The surface that this minibinder covered was a short helix and the adjoining loop of a helix-turn-helix protein from Eggerthellaceae. It presented a tryptophan, a phenylalanine and a tyrosine, with polar side chains and accessible backbone around them. The 91-residue binder lay against it with its first two helices.

Target sequence: MREMTPTALSKYREARGMNRSDLARATGMQAGTIAWIETGRFVPYPSQLQKIADALDVDDPESLLAEIHEMQATS

Starting binder sequence: PDYLDRPGLTFEDLFDVLMAMNTFMQKSPGKVTPEIEAAFHQFEADIIEAEKAGDLEFLYRSTLRARAVFEKHGVWPEVMENLEARLAAKQ

Structure prediction before any mutation:
């Protein structure tokens, strides 16, 4: 029963000085969806993830979804 | 029986529908039309609003609107297969 594992997205977003609303505007997404992704509730489909990576200038979009604590669950 | 005809549906149950649609978007990108994508994003926005308001009835109606678009495009059965797989994985 592995559920919500926080992701590295918040670290990348904060490194760019952006709040969730800023990132939402930059990607055309909802701030609530950004929050879901950061808390691990929602896994963005590829085009959403690419938009986020582009907005944050991240070369490897999968890095955004990395767990930010020791991984207790596997995929 | 249709999942959406079940009594006692919760916010989590309807969020699982969004996730089943999300899985469809991931697995079948060639079948994703602009109308399907718009319906998915509208449903996404509606869940955000419904959770803030605690309005399950609004969320249920939004789910039906999104389903109607997926049905129009003939892809709702695939979404339901994804939902059943998601529910089985939660056991």
């Amino acid at each position: 029963m592995r559920e919500m594992t926080p992701t590295a997205l918040s670290k990348y977003r904060e490194a760019r000085g952006m709040n969730r609303s800023d990132l939402a505007r930059a990607t055309g997404m909802q701030a609530g969806t950004i929050a879901w992704i950061e808390t691990g509730r929602f896994v963005p489909y590829p085009s959403q993830l690419q938009k986020i990576a582009d907005a944050l200038d991240v070369d490897d979009p999968e890095s955004l979804l990395a767990e930010i604590h020791e991984m207790q669950a596997t995929s | 029986p249709d999942y959406l005809d079940r009594p006692g549906l919760t916010f989590e149950d309807l969020f699982d529908v969004l996730m089943a649609m999300n899985t469809f978007m991931q697995k079948s990108p060639g079948k994703v039309t602009p109308e399907i994508e718009a319906a998915f994003h509208q449903f996404e926005a509606d869940i955000i609003e419904a959770e803030k308001a605690g309005d399950l009835e609004f969320l249920y109606r939004s789910t039906l609107r999104a389903r109607a678009v997926f049905e129009k495009h003939g892809v709702w059965p695939e979404v339901m297969e994804n939902l059943e797989a998601r529910l089985a994985a939660k056991q």

All structures and binding effects described here were computed, not measured. Each trial mutated the best design up to that point, which I call the parent sequence.

Trial 1 combined Asn22 to Tyr in the binder's first helix with Glu44 to Phe in its second. Asn22 had rested on target Phe42 and hydrogen-bonded to the backbone of target Val43, while Glu44 had hydrogen-bonded to target Thr33 and touched Trp36. Per the model, the pair probably lowered affinity. The variant could not be placed reliably, and neither mutation could be blamed alone.

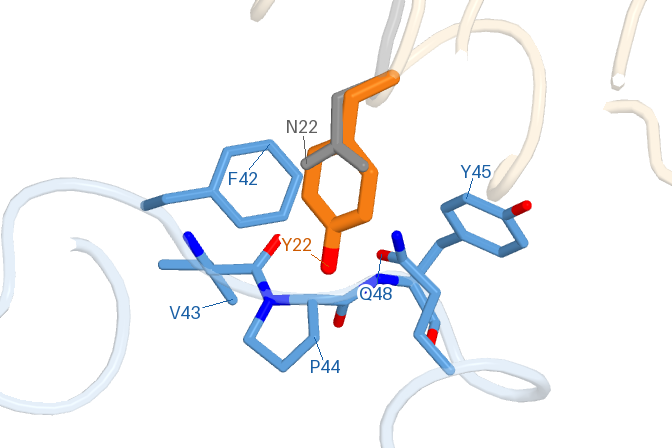
Asn22 to Tyr, overlaid on the parent's pose near target Phe42, Val43 and Tyr45, with the old side chain gray, the new one orange and target residues blue. Dashes in these pictures mark polar contacts in a single prediction; only those that persist from model to model count as bonds in the text.

Trial 2 changed Asn22 to Leu alone, at the same contact with target Phe42 and Val43. Compared with the parent sequence, this was predicted to reduce affinity. No dependable pose emerged, but leucine is close to asparagine in size and lacks its amide, which suggested that the hydrogen bond mattered.

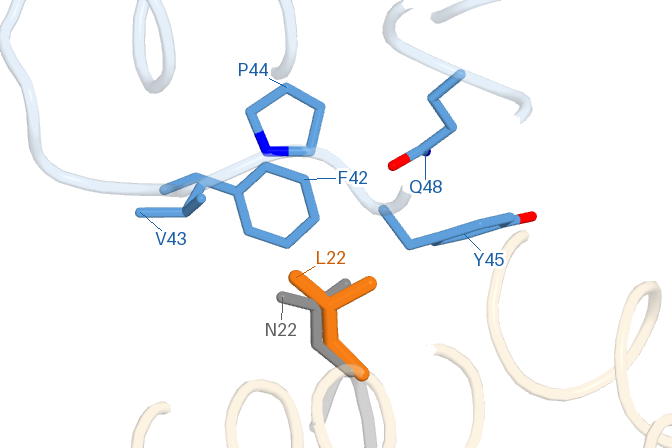
Asn22 to Leu, overlaid on the parent's pose beside target Phe42 and Val43.

Trial 3 took Phe15 to Asp in the first helix, where the ring had lain against target Trp36 and Arg41. Against the parent sequence, the variant lost on predicted affinity. Its placement was uncertain, though so short a side chain would plausibly leave the tryptophan less covered.

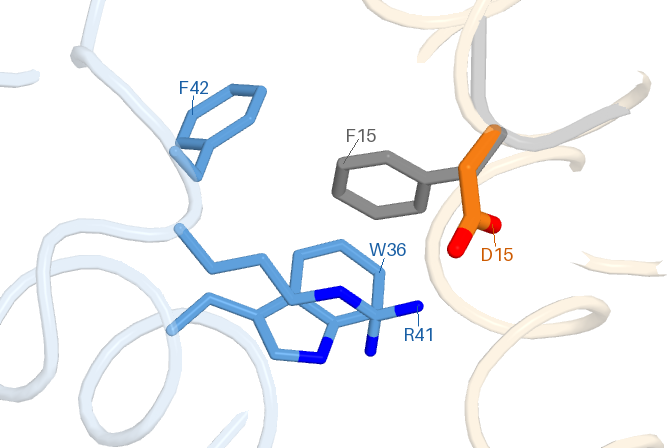
Phe15 to Asp, overlaid on the parent's pose near target Trp36, Arg41 and Phe42.

Trial 4 changed Ile48 to Val in the second helix, where isoleucine had touched target Gln30, Gly32 and Trp36. In the model, this likely made a looser binder than the parent sequence. The new contacts were unresolved, but valine, one carbon smaller, may have filled that patch less well.

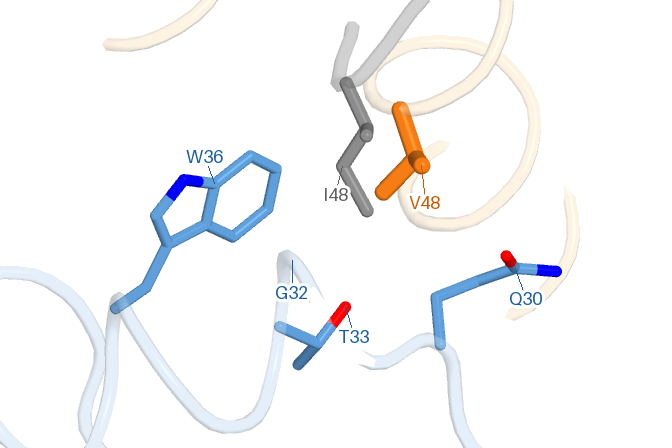
Ile48 to Val, with target Gln30, Gly32, Thr33 and Trp36.

Trial 5 mutated the binder's His41 to Asp, replacing a second-helix residue that leaned on target Tyr45 and hydrogen-bonded to it. The variant was predicted to bind far more avidly than the parent sequence and was carried forward. Asp41 kept the hydrogen bond, binder Glu37 settled against the same tyrosine, and binder Leu18 lost contact with target Phe42. A carboxylate is a strong acceptor for a tyrosine hydroxyl, which may explain the gain.

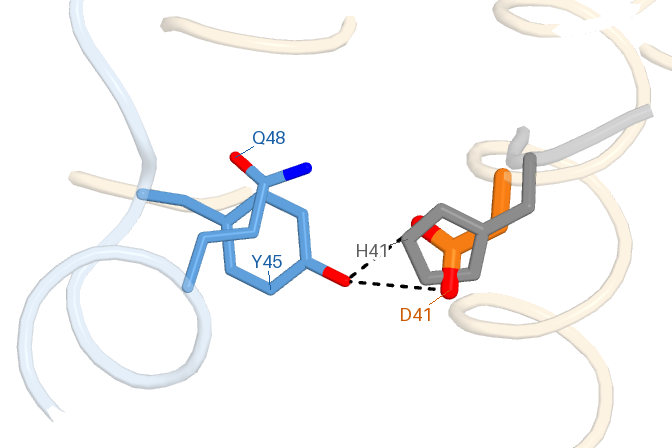
His41 to Asp, with target Tyr45 and Gln48.

Trial 6 made Phe15 to Asp on the new parent, again removing the ring from target Trp36 and Arg41. This sequence bound more loosely in the prediction. Asp15 formed a salt bridge with target Arg41, and binder Glu44 picked up target Phe42, but these apparently did not repay the lost aromatic packing.

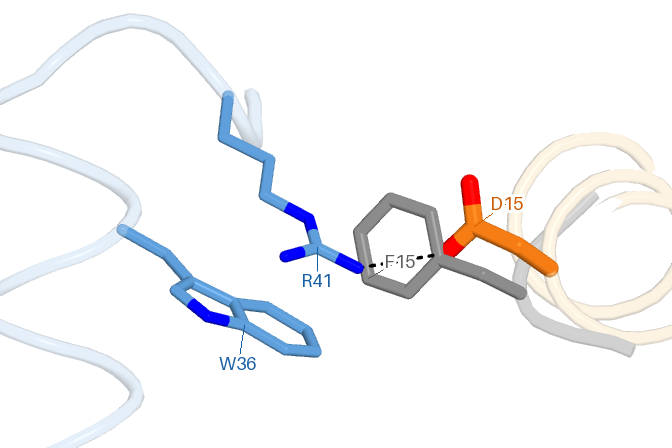
Phe15 to Asp, with target Trp36 and Arg41.

Trial 7 changed Ile48 to Thr, over target Gln30, Gly32 and Trp36. Per the model, this probably lowered affinity by a large margin. Threonine held on to Gln30 only. Being smaller and more polar than isoleucine, it was presumably a poor cover for the glycine and the tryptophan ring.

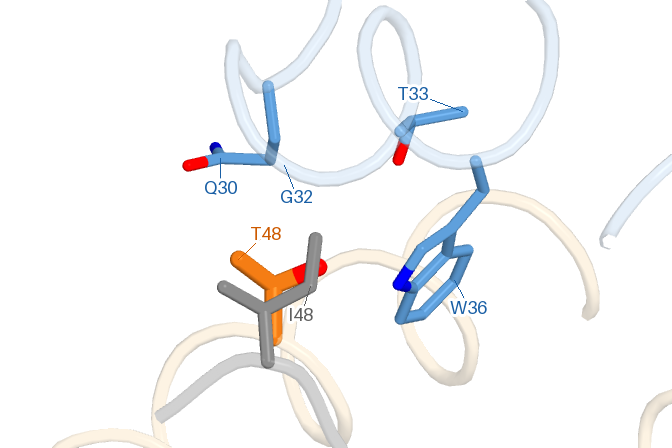
Ile48 to Thr, with target Gln30, Gly32, Thr33 and Trp36.

Trial 8 took Asn22 to Asp, beside target Phe42 and the Val43 backbone. Compared with the parent sequence, it was predicted to reduce affinity sharply, and it gave no trustworthy pose. Aspartate has nearly the same shape but cannot donate a hydrogen bond when charged, so the target backbone may have needed a donor there.

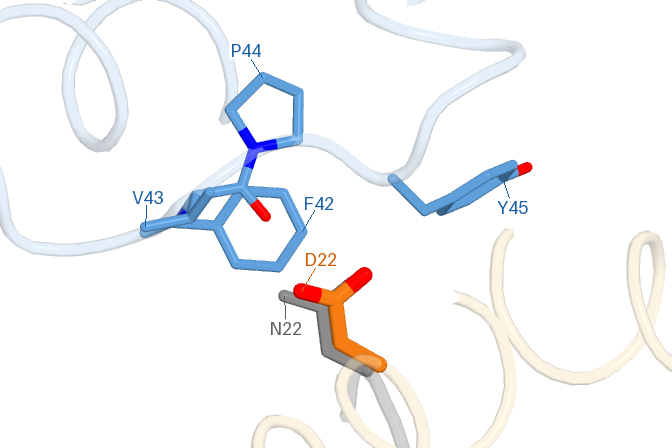
Asn22 to Asp, overlaid on the parent's pose near target Phe42, Val43, Pro44 and Tyr45.

Trial 9 mutated Ile47 to Phe, at a second-helix position touching target Trp36. Against the parent sequence, the variant won on computed affinity and was kept. Phe47 had the same partner, so the likely benefit was a broader, aromatic surface against the indole ring.

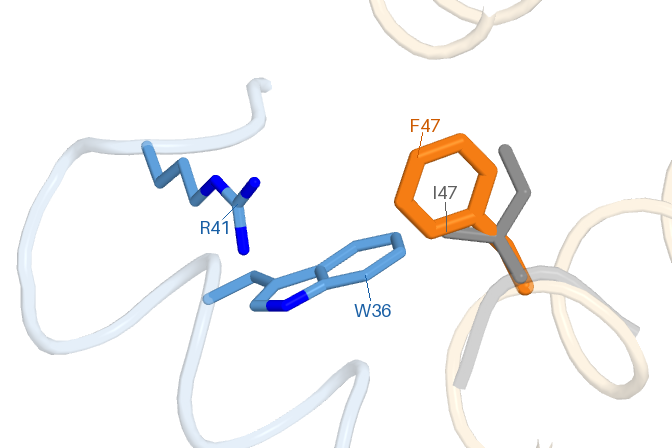
Ile47 to Phe, with target Trp36 and Arg41.

Trial 10 paired Asn22 to Met with Ile48 to Met. Asn22 had held target Phe42 and Val43, and Ile48 now touched target Thr33 as well as Gln30, Gly32 and Trp36. In the model, the pair likely made a much looser binder. There was no reliable pose to inspect. Loss of the Asn22 amide could have sufficed, leaving the effect of Met48 unknown.

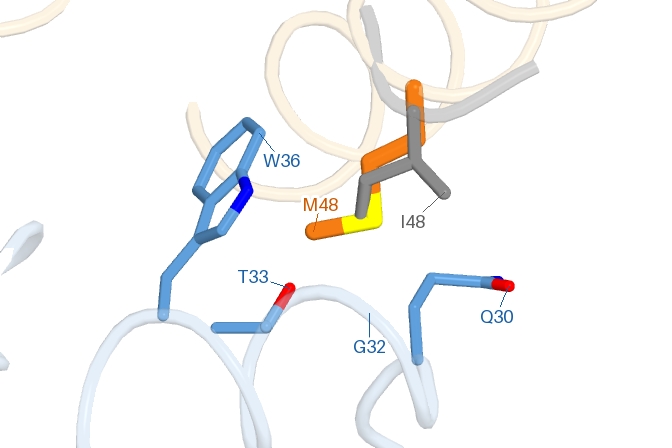
Ile48 to Met, with target Gln30, Gly32, Thr33 and Trp36.

Trial 11 changed Phe15 to Glu, where the ring still lay on target Trp36 and Arg41. The variant was predicted to bind more avidly than the parent sequence and replaced it. Glu15 formed salt bridges with both Arg2 and Arg41 of the target, and binder Glu44 gained contact with target Phe42. Glutamate's extra methylene probably let it reach an arginine that aspartate had missed. Phe47 was also present by now, however, so the two acids were not compared on equal terms.

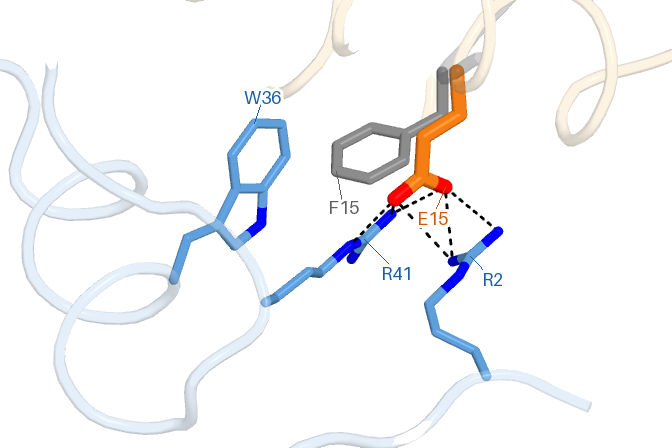
Phe15 to Glu, with target Arg2, Trp36 and Arg41.

Trial 12 took His73 to Lys in the binder's third helix, where histidine had no lasting target contact. The sequence bound with essentially unchanged tightness in the prediction and was not kept. Lysine also stayed clear of the target, which probably explained the tie.

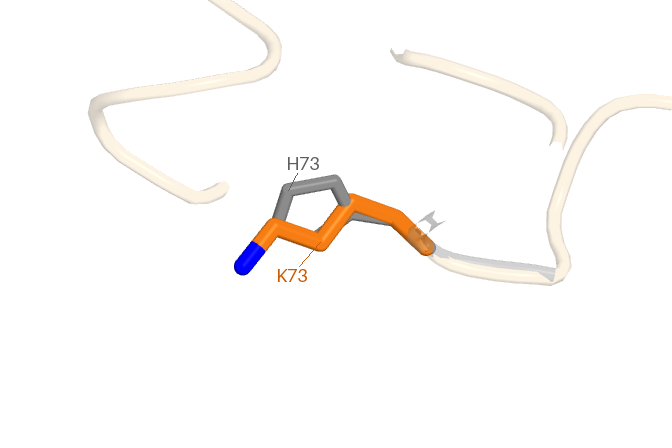
His73 to Lys, with no target residue near enough to show.

Trial 13 combined Glu44 to Leu and Ala45 to Lys in the second helix. Glu44 had hydrogen-bonded to target Thr33 and Gln48 and pressed against Thr33 and Phe42, while Ala45 had touched target Gln30. Per the model, the pair probably boosted affinity, and both were carried forward. Leu44 lay against target Trp36 and Phe42, and Lys45 kept the Gln30 contact, though binder Ile48 lost its own. A nonpolar side chain beside two aromatic rings may have been worth more than the hydrogen bonds, but neither mutation was tested separately.

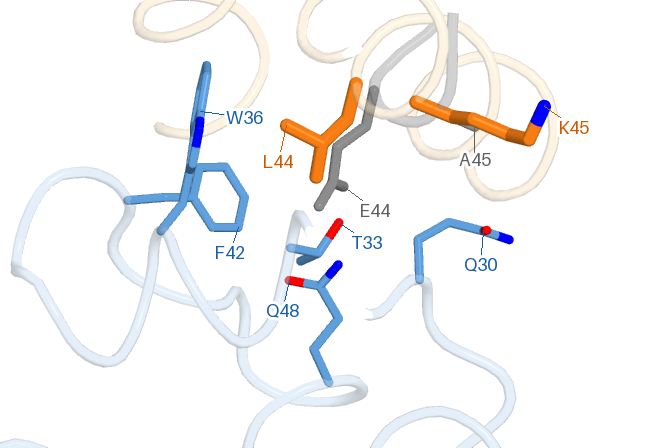
Glu44 to Leu and Ala45 to Lys, with target Gln30, Thr33, Trp36, Phe42 and Gln48.

Trial 14 changed Asn22 to Ile, at the contact with target Phe42 and the Val43 backbone. Compared with the parent sequence, it was predicted to reduce affinity greatly. Isoleucine still touched Phe42 but made no hydrogen bond, the clearest sign that packing alone was probably insufficient here.

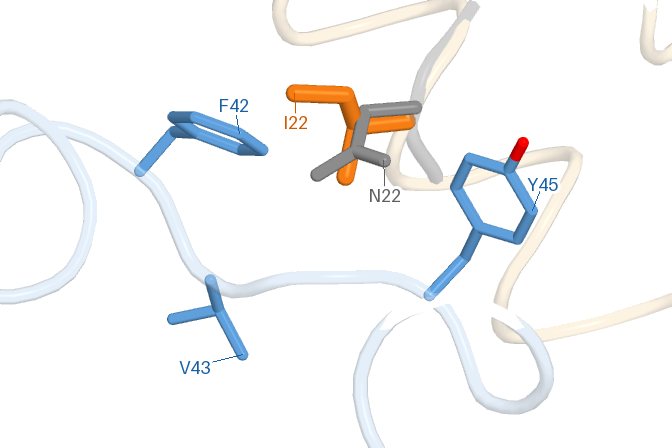
Asn22 to Ile, with target Phe42, Val43 and Tyr45.

Trial 15 mutated Glu37 to Asp in the second helix, where glutamate had rested on target Tyr45 and hydrogen-bonded to both Tyr45 and Ser47. Against the parent sequence, the variant lost on predicted affinity. Asp37 kept the tyrosine contacts but missed the serine, and binder Asp41 lost its bond to the tyrosine. The longer side chain seemed to support this whole polar network.

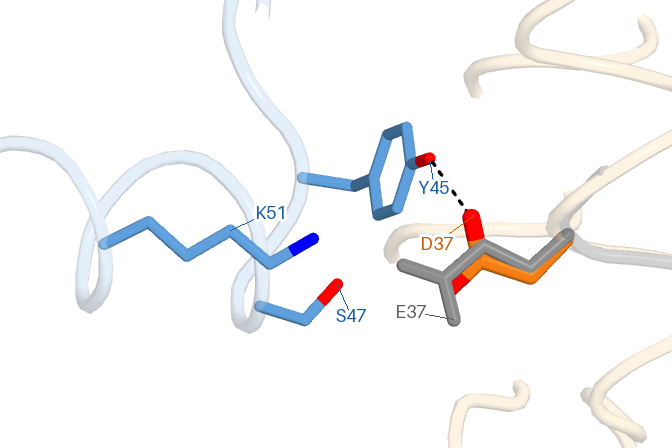
Glu37 to Asp, with target Tyr45, Ser47 and Lys51.

Trial 16 took Gln26 to His in the first helix, where glutamine had hydrogen-bonded to the target backbone at Val43 and Pro44 and touched Tyr45. In the model, this likely made the binder neither tighter nor looser, so Gln26 stayed. Histidine retained those interactions and added packing against target Val43 and Pro46, which apparently contributed little.

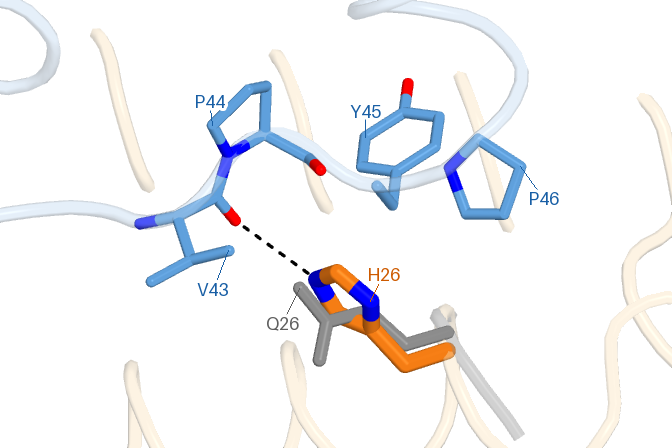
Gln26 to His, with target Val43, Pro44, Tyr45 and Pro46.

Trial 17 changed Met19 to Gln, at a first-helix position lying on target Phe42. The variant was expected to bind about as well as the parent sequence and was not adopted. Glutamine traded that packing for a hydrogen bond to the backbone of target Arg41, seemingly an even exchange.

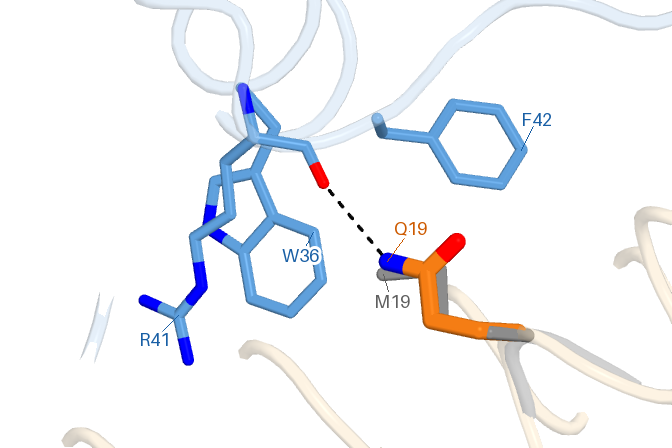
Met19 to Gln, with target Trp36, Arg41 and Phe42.

Trial 18 mutated Lys52 to Glu, at a second-helix position without a persistent target contact. The sequence bound about as tightly in the prediction, and Lys52 remained. Glutamate found no partner either, so the charge reversal was probably too remote to matter.

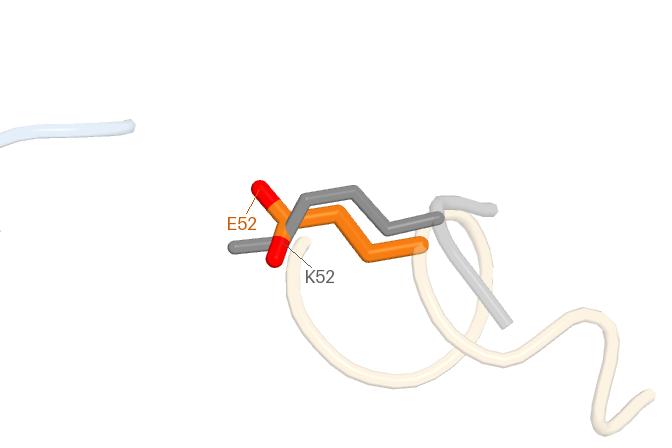
Lys52 to Glu, with no target residue close enough to draw.

Trial 19 changed Pro7 to Glu in a binder loop, where proline had not steadily engaged the target. Per the model, this probably did not alter affinity, and the parent sequence stood. Glu7 likewise remained outside the interface.

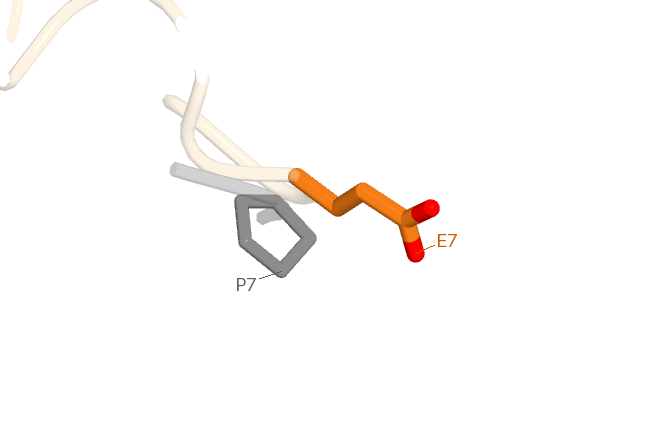
Pro7 to Glu, with no target residue within drawing range.

The best design overall came from trial 13 and carried Phe15 to Glu, His41 to Asp, Glu44 to Leu, Ala45 to Lys and Ile47 to Phe. Its interface was modelled with confidence, and it was predicted to bind far better than the starting sequence.

Final binder sequence: PDYLDRPGLTFEDLEDVLMAMNTFMQKSPGKVTPEIEAAFDQFLKDFIEAEKAGDLEFLYRSTLRARAVFEKHGVWPEVMENLEARLAAKQ

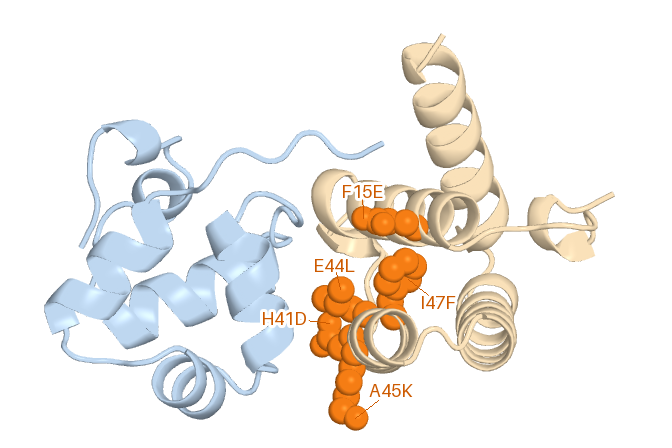
The whole final complex, with the target pale blue, the binder pale orange and side chains that differ from the start as orange spheres.

For this target, the predictions favored nonpolar cover over its Trp36 and Phe42, supplied by binder Leu18, Met19, Phe40, Leu44, Phe47 and Ile48. Phenylalanine beat isoleucine at position 47, while Leu44 was supported only together with Lys45. Around that core they favored acids of suitable length: Asp41 for target Tyr45, Glu37 for target Tyr45 and Ser47, and Glu15 for target Arg2 and Arg41. Binder Glu51 also paired with that Arg41, but was never varied. Along the target's loop backbone they favored hydrogen bonds from asparagine at binder position 22 and from glutamine or histidine at 26.

Binder position 19 tolerated glutamine, and mutations away from the interface brought no predicted gain. The changes to avoid, according to the predictions, were replacing Asn22, shrinking Ile48 to valine or threonine, and putting aspartate at position 15 or 37, where glutamate reached an additional partner.